User: My target is the Arabidopsis thaliana BTB/POZ domain-containing protein At4g08455, or possibly one domain of it.

Target sequence: MRCISCREEYLPRNAGTCKECYVEAGETEEELKREIDDLKAKVAFLRLSSSLDHGTSSTSRSFTDVVLIASEDNAGSPPIPAHKSVLVSRSPVFKAMLENEMEESLSGTIKISDVSYDALRTFVYYLYTAEACLDEQMACDLLVMSEKYQVKHLKSYCERFLVTKLSPDNSLMTYAFAHQHNAKHVLDAALSQIVENMDKLTKREEYMELVEKDPRLIVEIYEAYLSKQVNTAAGGTSTSKTS

Starting nanobody: EVQLVESGGGLVQPGGSLRLSCAASGFTFSKYAMYWVRQAPGKGLEWVSEISSSGSYTKYPDSVKGRFTISRDNAKNTLYLQMNSLRPEDTAVYYCAAGSYKVRGWPTSEYFQYRGQGTLVTVSS

The predicted pose of the binder on its target:
């Protein structure tokens, strides 16, 4: 007989989860908790910008060798001083830009178009600290930046936030956003919510607009819906005409 | 590096035609709705045309409807604007732009993710 957890054979009949697998699960949980605490301590040690919270001491200003500028044709966004070593270590795109004697490496200035000062500042803060204060708009802005600069850790962080903010009200447009920016985790979560709420969502103005503007996305939604209906029927449940 | 490079502008007489092109690079062109916007001297930006990512949907304001035709070639990463029956009031710098979807709505002409440097169209006799 096989334990359903570990697949190890024990008694010939009446198998379930063996006592050893229950004990190992408890020991594994405690080991994981210790690893989490150890990792939290390592993160606290490695953060480069704990002094940024002081407002008077500026590690980001000390020995900075590059500035980032949000693209405002007119003015007036303050330059964001940074360290090339931090940018390069966090982003393959900044690495290529700054190590290959590009114009930005020589001038010490990186102009970033189509980003607000607040988004750029939050992005740079994340490169130093792995933290960002998010709302839905900031999460979208940083996700786009993370894709552009190939900061996978930030992309995952933004995706998790957007998943927690999914609702029927925003699922269609969140799906369209995630599809556009290759945000697979958000895409799958939004698609799941759309499929579960098809009867309500097909009545919304955004749905009709999406049919007109990007019917390929509608096709993908219906293909997922059909696939779910097949899997439900294969599960051997009688169909309900009300759903 | 993302780039949008417009070309095809110039001087044309009223009633004439021009075809603008926009070469795109550095992003997945086929996933973006694309736009033409223009800025007349001393004026703000005005939306001129929209085309969906697949090219299946186009939209125009009344001021250019029937005269302008937006198109795209996703294999060449190129956006086009065919402008016919040009009028002096069509004189402007024309920009191509890419719109990002938003979680709470559609891309708008006010907030483009990418925009080019523009090409000047002058319509005068």
């Amino acid at each position: 007989m096989r334990c359903i957890s570990c697949r190890e054979e024990y008694l010939p009949r009446n198998a379930g989860t063996c006592k050893e697998c229950y004990v190992e699960a408890g020991e594994t949980e405690e080991e994981l908790k210790r690893e989490i605490d150890d990792l939290k301590a390592k993160v606290a040690f490695l953060r480069l910008s704990s002094s940024l919270d002081h407002g008077t001491s500026s590690t980001s200003r000390s020995f900075t060798d590059v500035v980032l500028i949000a693209s405002e044709d007119n003015a007036g966004s303050p330059p964001i001083p940074a360290h090339k070593s931090v940018l390069v270590s966090r982003s393959p795109v900044f690495k290529a830009m700054l190590e290959n004697e590009m114009e930005e490496s020589l001038s010490g200035t990186i102009k970033i178009s189509d980003v607000s000062y607040d988004a750029l500042r939050t992005f740079v803060y994340y490169l130093y600290t792995a933290e960002a204060c998010l709302d839905e708009q900031m999460a979208c802005d940083l996700l786009v930046m993370s894709e552009k600069y190939q900061v996978k850790h930030l992309k995952s962080y933004c995706e998790r936030f957007l998943v927690t903010k999914l609702s029927p009200d925003n699922s269609l447009m969140t799906y369209a956003f995630a599809h556009q920016h290759n945000a697979k985790h958000v895409l799958d979560a939004a698609l799941s919510q759309i499929v579960e709420n098809m009867d309500k969502l097909t009545k919304r103005e955004e749905y009709m607009e999406l049919v007109e503007k990007d019917p390929r996305l509608i096709v993908e939604i219906y293909e997922a819906y059909l696939s779910k209906q097949v899997n439900t029927a294969a599960g051997g449940t009688s169909t309900s005409k009300t759903s | 590096e993302v780039q949008l490079v417009e070309s095809g502008g110039g001087l044309v007489q009223p009633g004439g035609s021009l075809r603008l092109s926009c070469a795109a690079s550095g992003f997945t062109f086929s996933k973006y709705a694309m736009y033409w916007v223009r800025q007349a001297p001393g004026k703000g930006l005005e939306w001129v045309s929209e085309i969906s990512s697949s090219g299946s949907y186009t939209k125009y304001p009344d001021s250019v409807k029937g005269r302008f035709t937006i198109s795209r070639d996703n294999a060449k990463n190129t956006l086009y604007l065919q402008m016919n029956s040009l009028r002096p009031e069509d004189t402007a710098v024309y920009y191509c732009a890419a719109g990002s979807y938003k979680v709470r709505g559609w891309p708008t002409s006010e907030y483009f993710q990418y925009r080019g440097q523009g090409t000047l169209v002058t319509v005068s006799s």

Where does the nanobody sit?

Advisor: On a mostly helical site. Numbering each chain sequentially, binder Tyr101 in CDR3 lies against target Met173, Ala176, Phe177 and Gln180. CDR1 also meets target Gln180, while CDR2 gathers around target Lys213. All structures and outcomes here come from computed predictions and comparisons between them, with nothing measured.

User: Binder Ser53 hydrogen-bonds to target Asp214, and binder Gln113 grazes target Asp114, Val144 and His181. Does S53W/Q113D undermine the starting design?

Advisor: Yes, it undermines predicted binding. The nanobody has no reliable placement, so its new contacts are unknown. Tryptophan may be too bulky for this CDR2 position, but neither replacement is isolated.

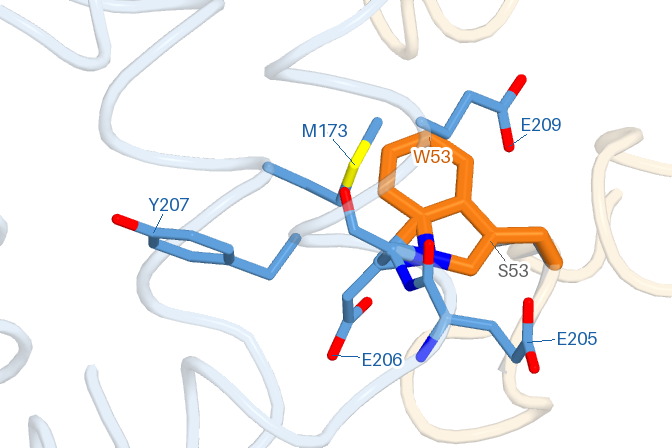
S53W near target Met173, Glu205, Glu206, Tyr207 and Glu209, with the old binder overlaid on the new pose, the old side chain gray, the new orange and target residues blue. Here and below, any dashes link polar atoms that lie close in one sampled model; the description keeps to bonds found in a majority of the models.

User: In CDR3, Lys102 brushes target Gln137 and Met173, and Arg104 forms a salt bridge with target Glu136. Does K102R/R104S/Q113D compromise binding?

Advisor: Probably, according to the prediction, so the starting design stays. The pose is uncertain, though serine's inability to keep that salt bridge could contribute.

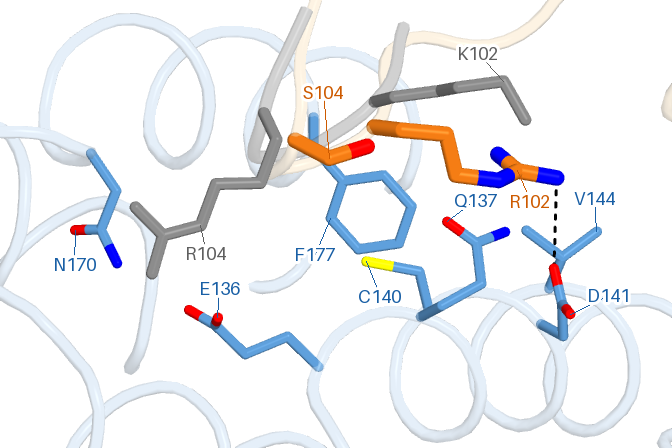
K102R/R104S with target residues including Glu136, Gln137, Cys140 and Asp141.

User: The backbone of binder Gly99 hydrogen-bonds to target Gln180. Any penalty from G99K/Q113D?

Advisor: Yes, a large predicted penalty, and no dependable pose emerges. The base of CDR3 may need glycine's small size or flexibility, although Q113D could share the blame.

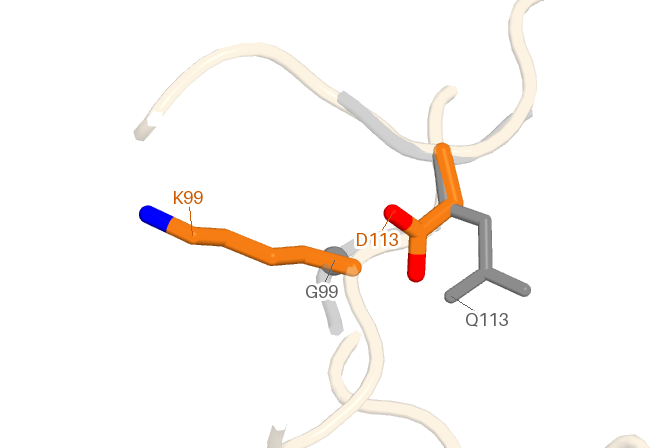
G99K/Q113D, with the old binder overlaid on the new pose and no target residue close enough to draw.

User: Ala33 in CDR1 has no steady target contact. Does A33W/Q113D tend to improve or spoil binding?

Advisor: It is predicted to spoil it badly, again leaving the placement unresolved. Contacts cannot explain this; a large ring might crowd the binder's own loops.

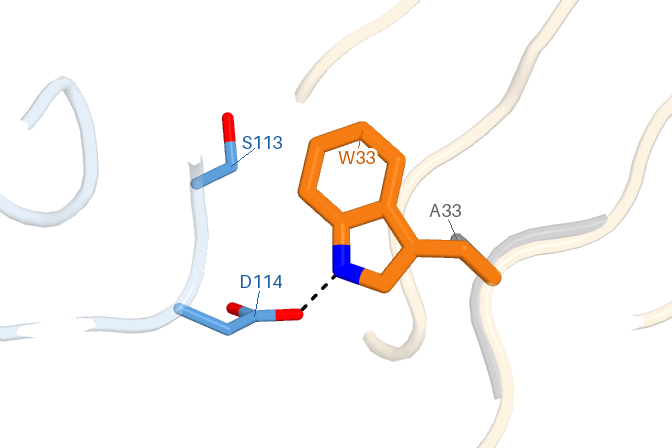
A33W near target Ser113 and Asp114, with the old binder overlaid on the new pose.

User: Binder Glu110 has no steady partner, whereas Ser53 bonds to target Asp214 and Lys102 skims target Gln137 and Met173. Could S53Q/K102R/E110Q give a tighter hold?

Advisor: Yes, the modelled hold is tighter, making this variant the best design so far. Binder Gln53 rests against target Asp214 and forms a backbone-to-backbone hydrogen bond with target Lys213. Binder Gln110 meets target Asp114, while Arg102 only grazes target Met173. The pose shifts, and binder Tyr101 gains packing against target Asp214 and Leu217. Removing a negative charge may ease the approach to target Asp114, but the credit cannot be divided.

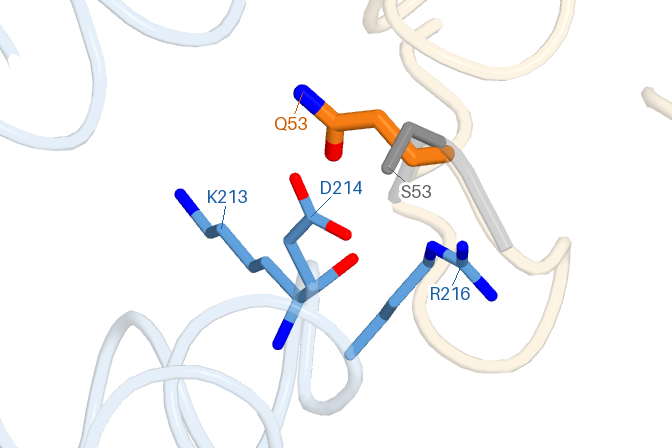
S53Q with target Lys213, Asp214 and Arg216.

User: Now binder Val103 touches target Asn170 and Met173, Arg104 pairs with target Glu205 and Glu206, and Gln113 touches target Val144. What is your verdict on adding V103P/R104F/Q113D?

Advisor: Very favourable: predicted binding rises sharply, and all three are carried forward. In another shifted pose, binder Pro103 nestles against target Cys140, Thr174 and Phe177, and Phe104 against target Glu136, Cys140 and Leu162. Binder Asp113 touches target Val144 and hydrogen-bonds to target His181.

The two rings plausibly suit this largely nonpolar patch, and proline may steady the loop. Q113D also appeared in the losing variants, so either its companions caused those losses or its effect depends on context.

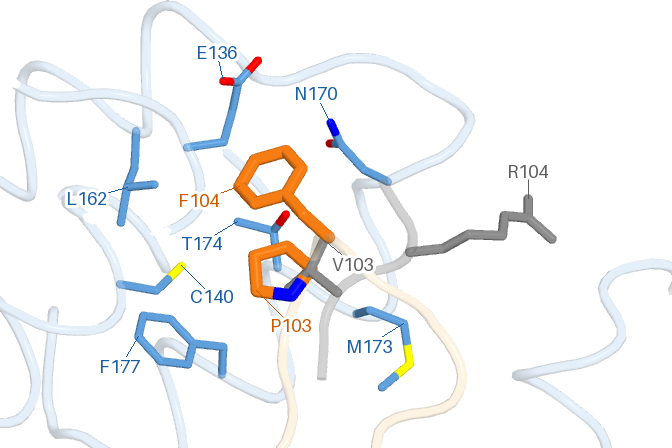
V103P/R104F with target residues including Glu136, Cys140, Leu162, Thr174 and Phe177.

User: Gly105 and Ser109 in CDR3 lack steady target contacts. Does G105P/S109K undermine the best design so far?

Advisor: No, it keeps pace in the prediction, but is not adopted. Neither new residue engages the target, and gains and losses elsewhere appear to cancel.

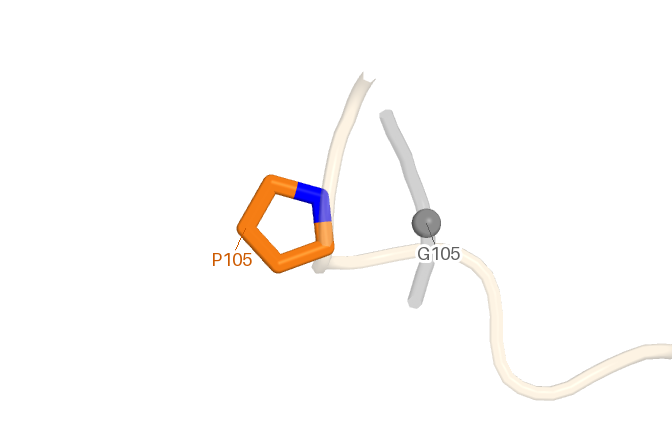
G105P, with no target residue close enough to draw.

User: Binder Ser100 grazes target Phe177, Gln180 and His181. Binder Arg102 now lies against target Cys140 and Phe177 and forms a salt bridge with target Asp141, while binder Trp106 skims target Glu205, Glu206 and Glu209. Does S100F/R102M/W106Y compromise binding?

Advisor: Yes, computed binding suffers severely. Binder Phe100 presses against target Phe177 and His181, Met102 and Tyr106 make only glancing contacts, and binder Tyr32 loses its hold on target His181. The missing salt bridge and crowding by phenylalanine are both plausible causes.

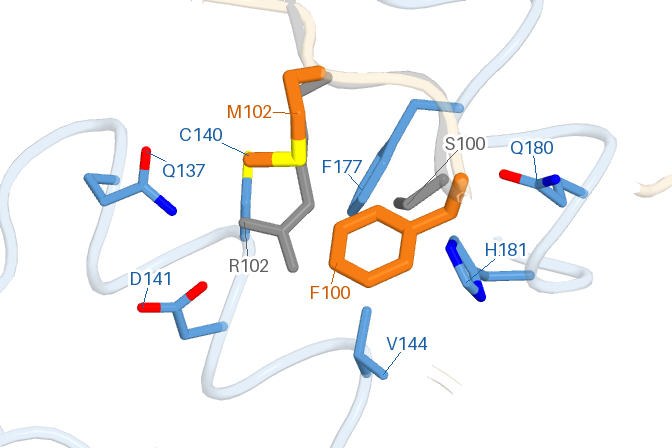
S100F/R102M with target residues including Cys140, Asp141, Phe177 and His181.

User: Ser54 in CDR2, like binder Gly105, has no steady partner. Any penalty from S54D/G105P?

Advisor: Yes, a heavy one is predicted, with no trustworthy pose to explain it. G105P was tolerated alongside S109K, so proline alone is not an obvious culprit.

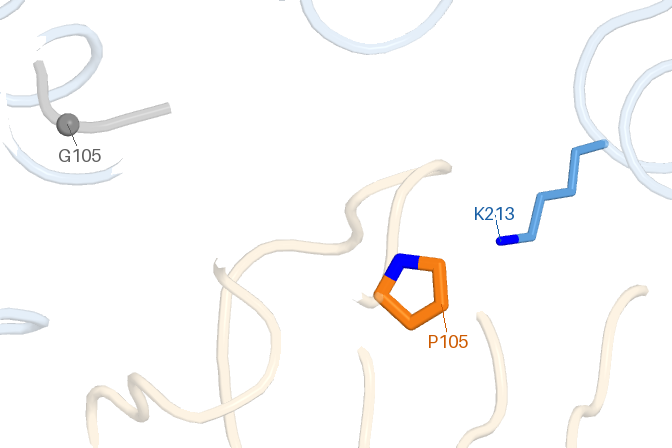
G105P near target Lys213, with the old binder overlaid on the new pose.

User: Gly26 in CDR1 also makes no lasting contact. Does G26R/G105P improve or spoil binding?

Advisor: It seems to do neither in the prediction, so the best design so far stands. Neither new residue settles on the target. Binder Tyr111 gains a hydrogen bond to target Asp141 while Tyr32 loses one to target His181, perhaps an even trade.

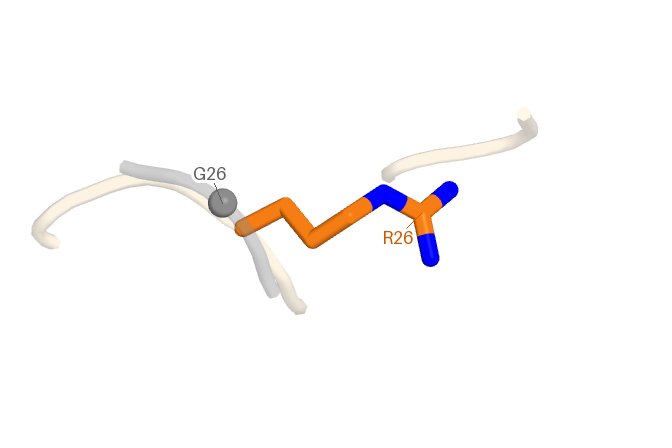
G26R, with no target residue within drawing range.

User: Could S54D/S109K, pairing two of those noncontacting binder positions, tighten the hold?

Advisor: Yes, the predicted hold is slightly tighter, and both replacements are kept. Neither makes steady contact, so the effect is presumably indirect. Binder Trp106 gains contact with target Leu210, Pro107 with target Glu209 and Tyr114 with target Val144, though Phe104 leaves target Leu162. The earlier loss with S54D may therefore reflect that particular combination.

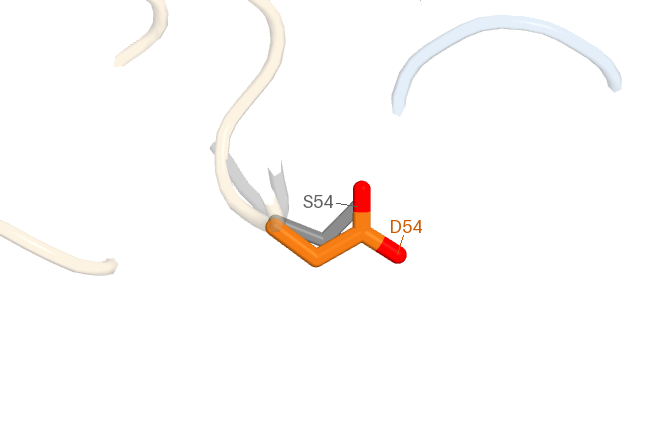
S54D, with no target residue near enough to show.

User: Binder Trp106 now lies against target Met173, Glu206, Glu209 and Leu210, and Pro107 against target Glu209, while binder Gly105 remains free. What is your verdict on G105P/W106S/P107G?

Advisor: Unfavourable; expected binding goes down. None of the new residues keeps steady contact. Serine probably cannot cover the surface that tryptophan did, and glycine may loosen the loop.

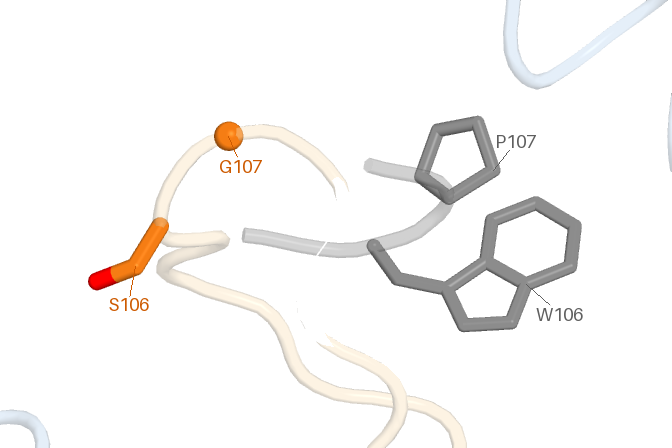
W106S/P107G, with the old binder overlaid on the new pose and no target residue within drawing range.

User: Binder Ser100 still only brushes target Phe177, Gln180 and His181. Does S100L alone undermine the interface?

Advisor: Yes, predicted binding falls steeply. Leucine contacts target Phe177 and His181, but binder Lys31 loses its hydrogen bond and packing with target His179, and Val2 leaves target Lys148. A larger side chain here probably displaces neighbouring contacts, which also fits the variant containing S100F.

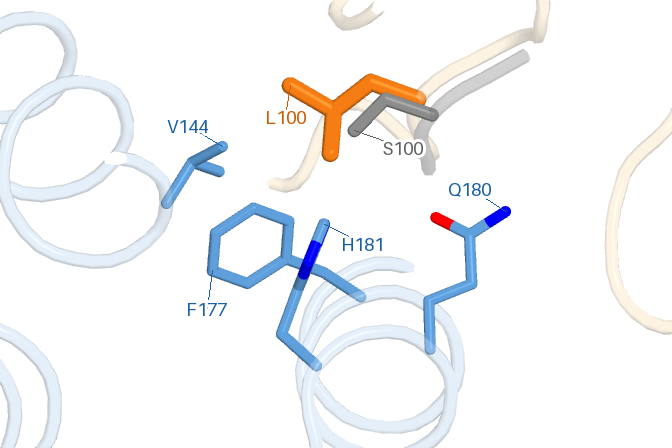
S100L with target Val144, Phe177, Gln180 and His181.

User: Binder Pro107 rests on target Glu209. Does P107R compromise binding?

Advisor: Yes, modelled binding weakens. Arginine forms a salt bridge with target Asp135 and a hydrogen bond to target Gln137, but binder Tyr32 loses its bond to target His181 and Lys31 its packing against target His179. Proline may maintain a loop shape worth more than the new polar contacts.

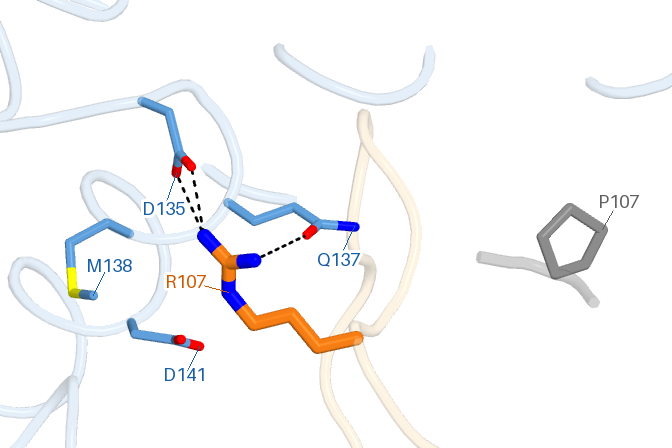
P107R near target Asp135, Gln137, Met138 and Asp141, with the old binder overlaid on the new pose.

User: Which design is best overall?

Advisor: The variant carrying S53Q/S54D/K102R/V103P/R104F/S109K/E110Q/Q113D. It is predicted to bind far better than the start, with a confidently modelled interface.

Final sequence: EVQLVESGGGLVQPGGSLRLSCAASGFTFSKYAMYWVRQAPGKGLEWVSEISQDGSYTKYPDSVKGRFTISRDNAKNTLYLQMNSLRPEDTAVYYCAAGSYRPFGWPTKQYFDYRGQGTLVTVSS

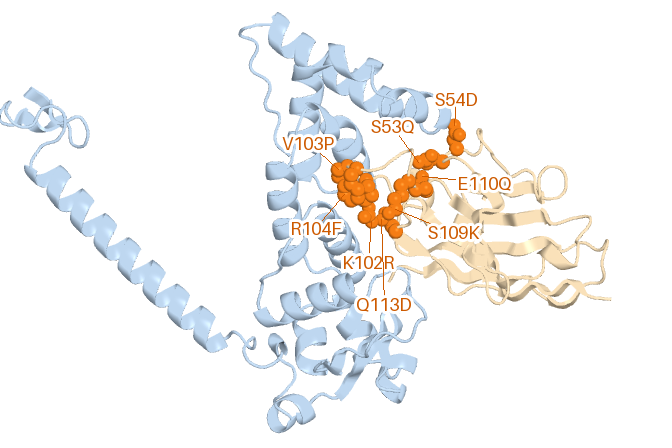
The final complex, with the target pale blue, the binder pale orange and side chains that differ from the start as orange spheres.

User: What does this target want from a binder?

Advisor: The predictions favour a ring-rich CDR3 bordered by polar contacts. Binder Tyr101 lies among target Met173, Ala176, Gln180 and Leu210 and hydrogen-bonds to target Asp214. Binder Pro103 and Phe104 cover the patch around target Cys140, while Trp106 and Pro107 cover the region around target Glu209.

At the border, binder Arg102 and Glu50 offer complementary charges to target Asp141 and Lys213, respectively. Hydrogen bonds join binder Gln53 to target Asp214, Lys31 to target His179 and Asn182, and Tyr32 and Asp113 to target His181. The retained replacements arrived in groups, so their individual worth is uncertain.

The predictions most directly favour keeping binder Ser100 small and Pro107 as proline. Combined variants also argue, less certainly, against bulk at binder positions 33 and 99, tryptophan at 53, and stripping away the Trp106 ring. Avoid adding a local contact at the expense of those around it.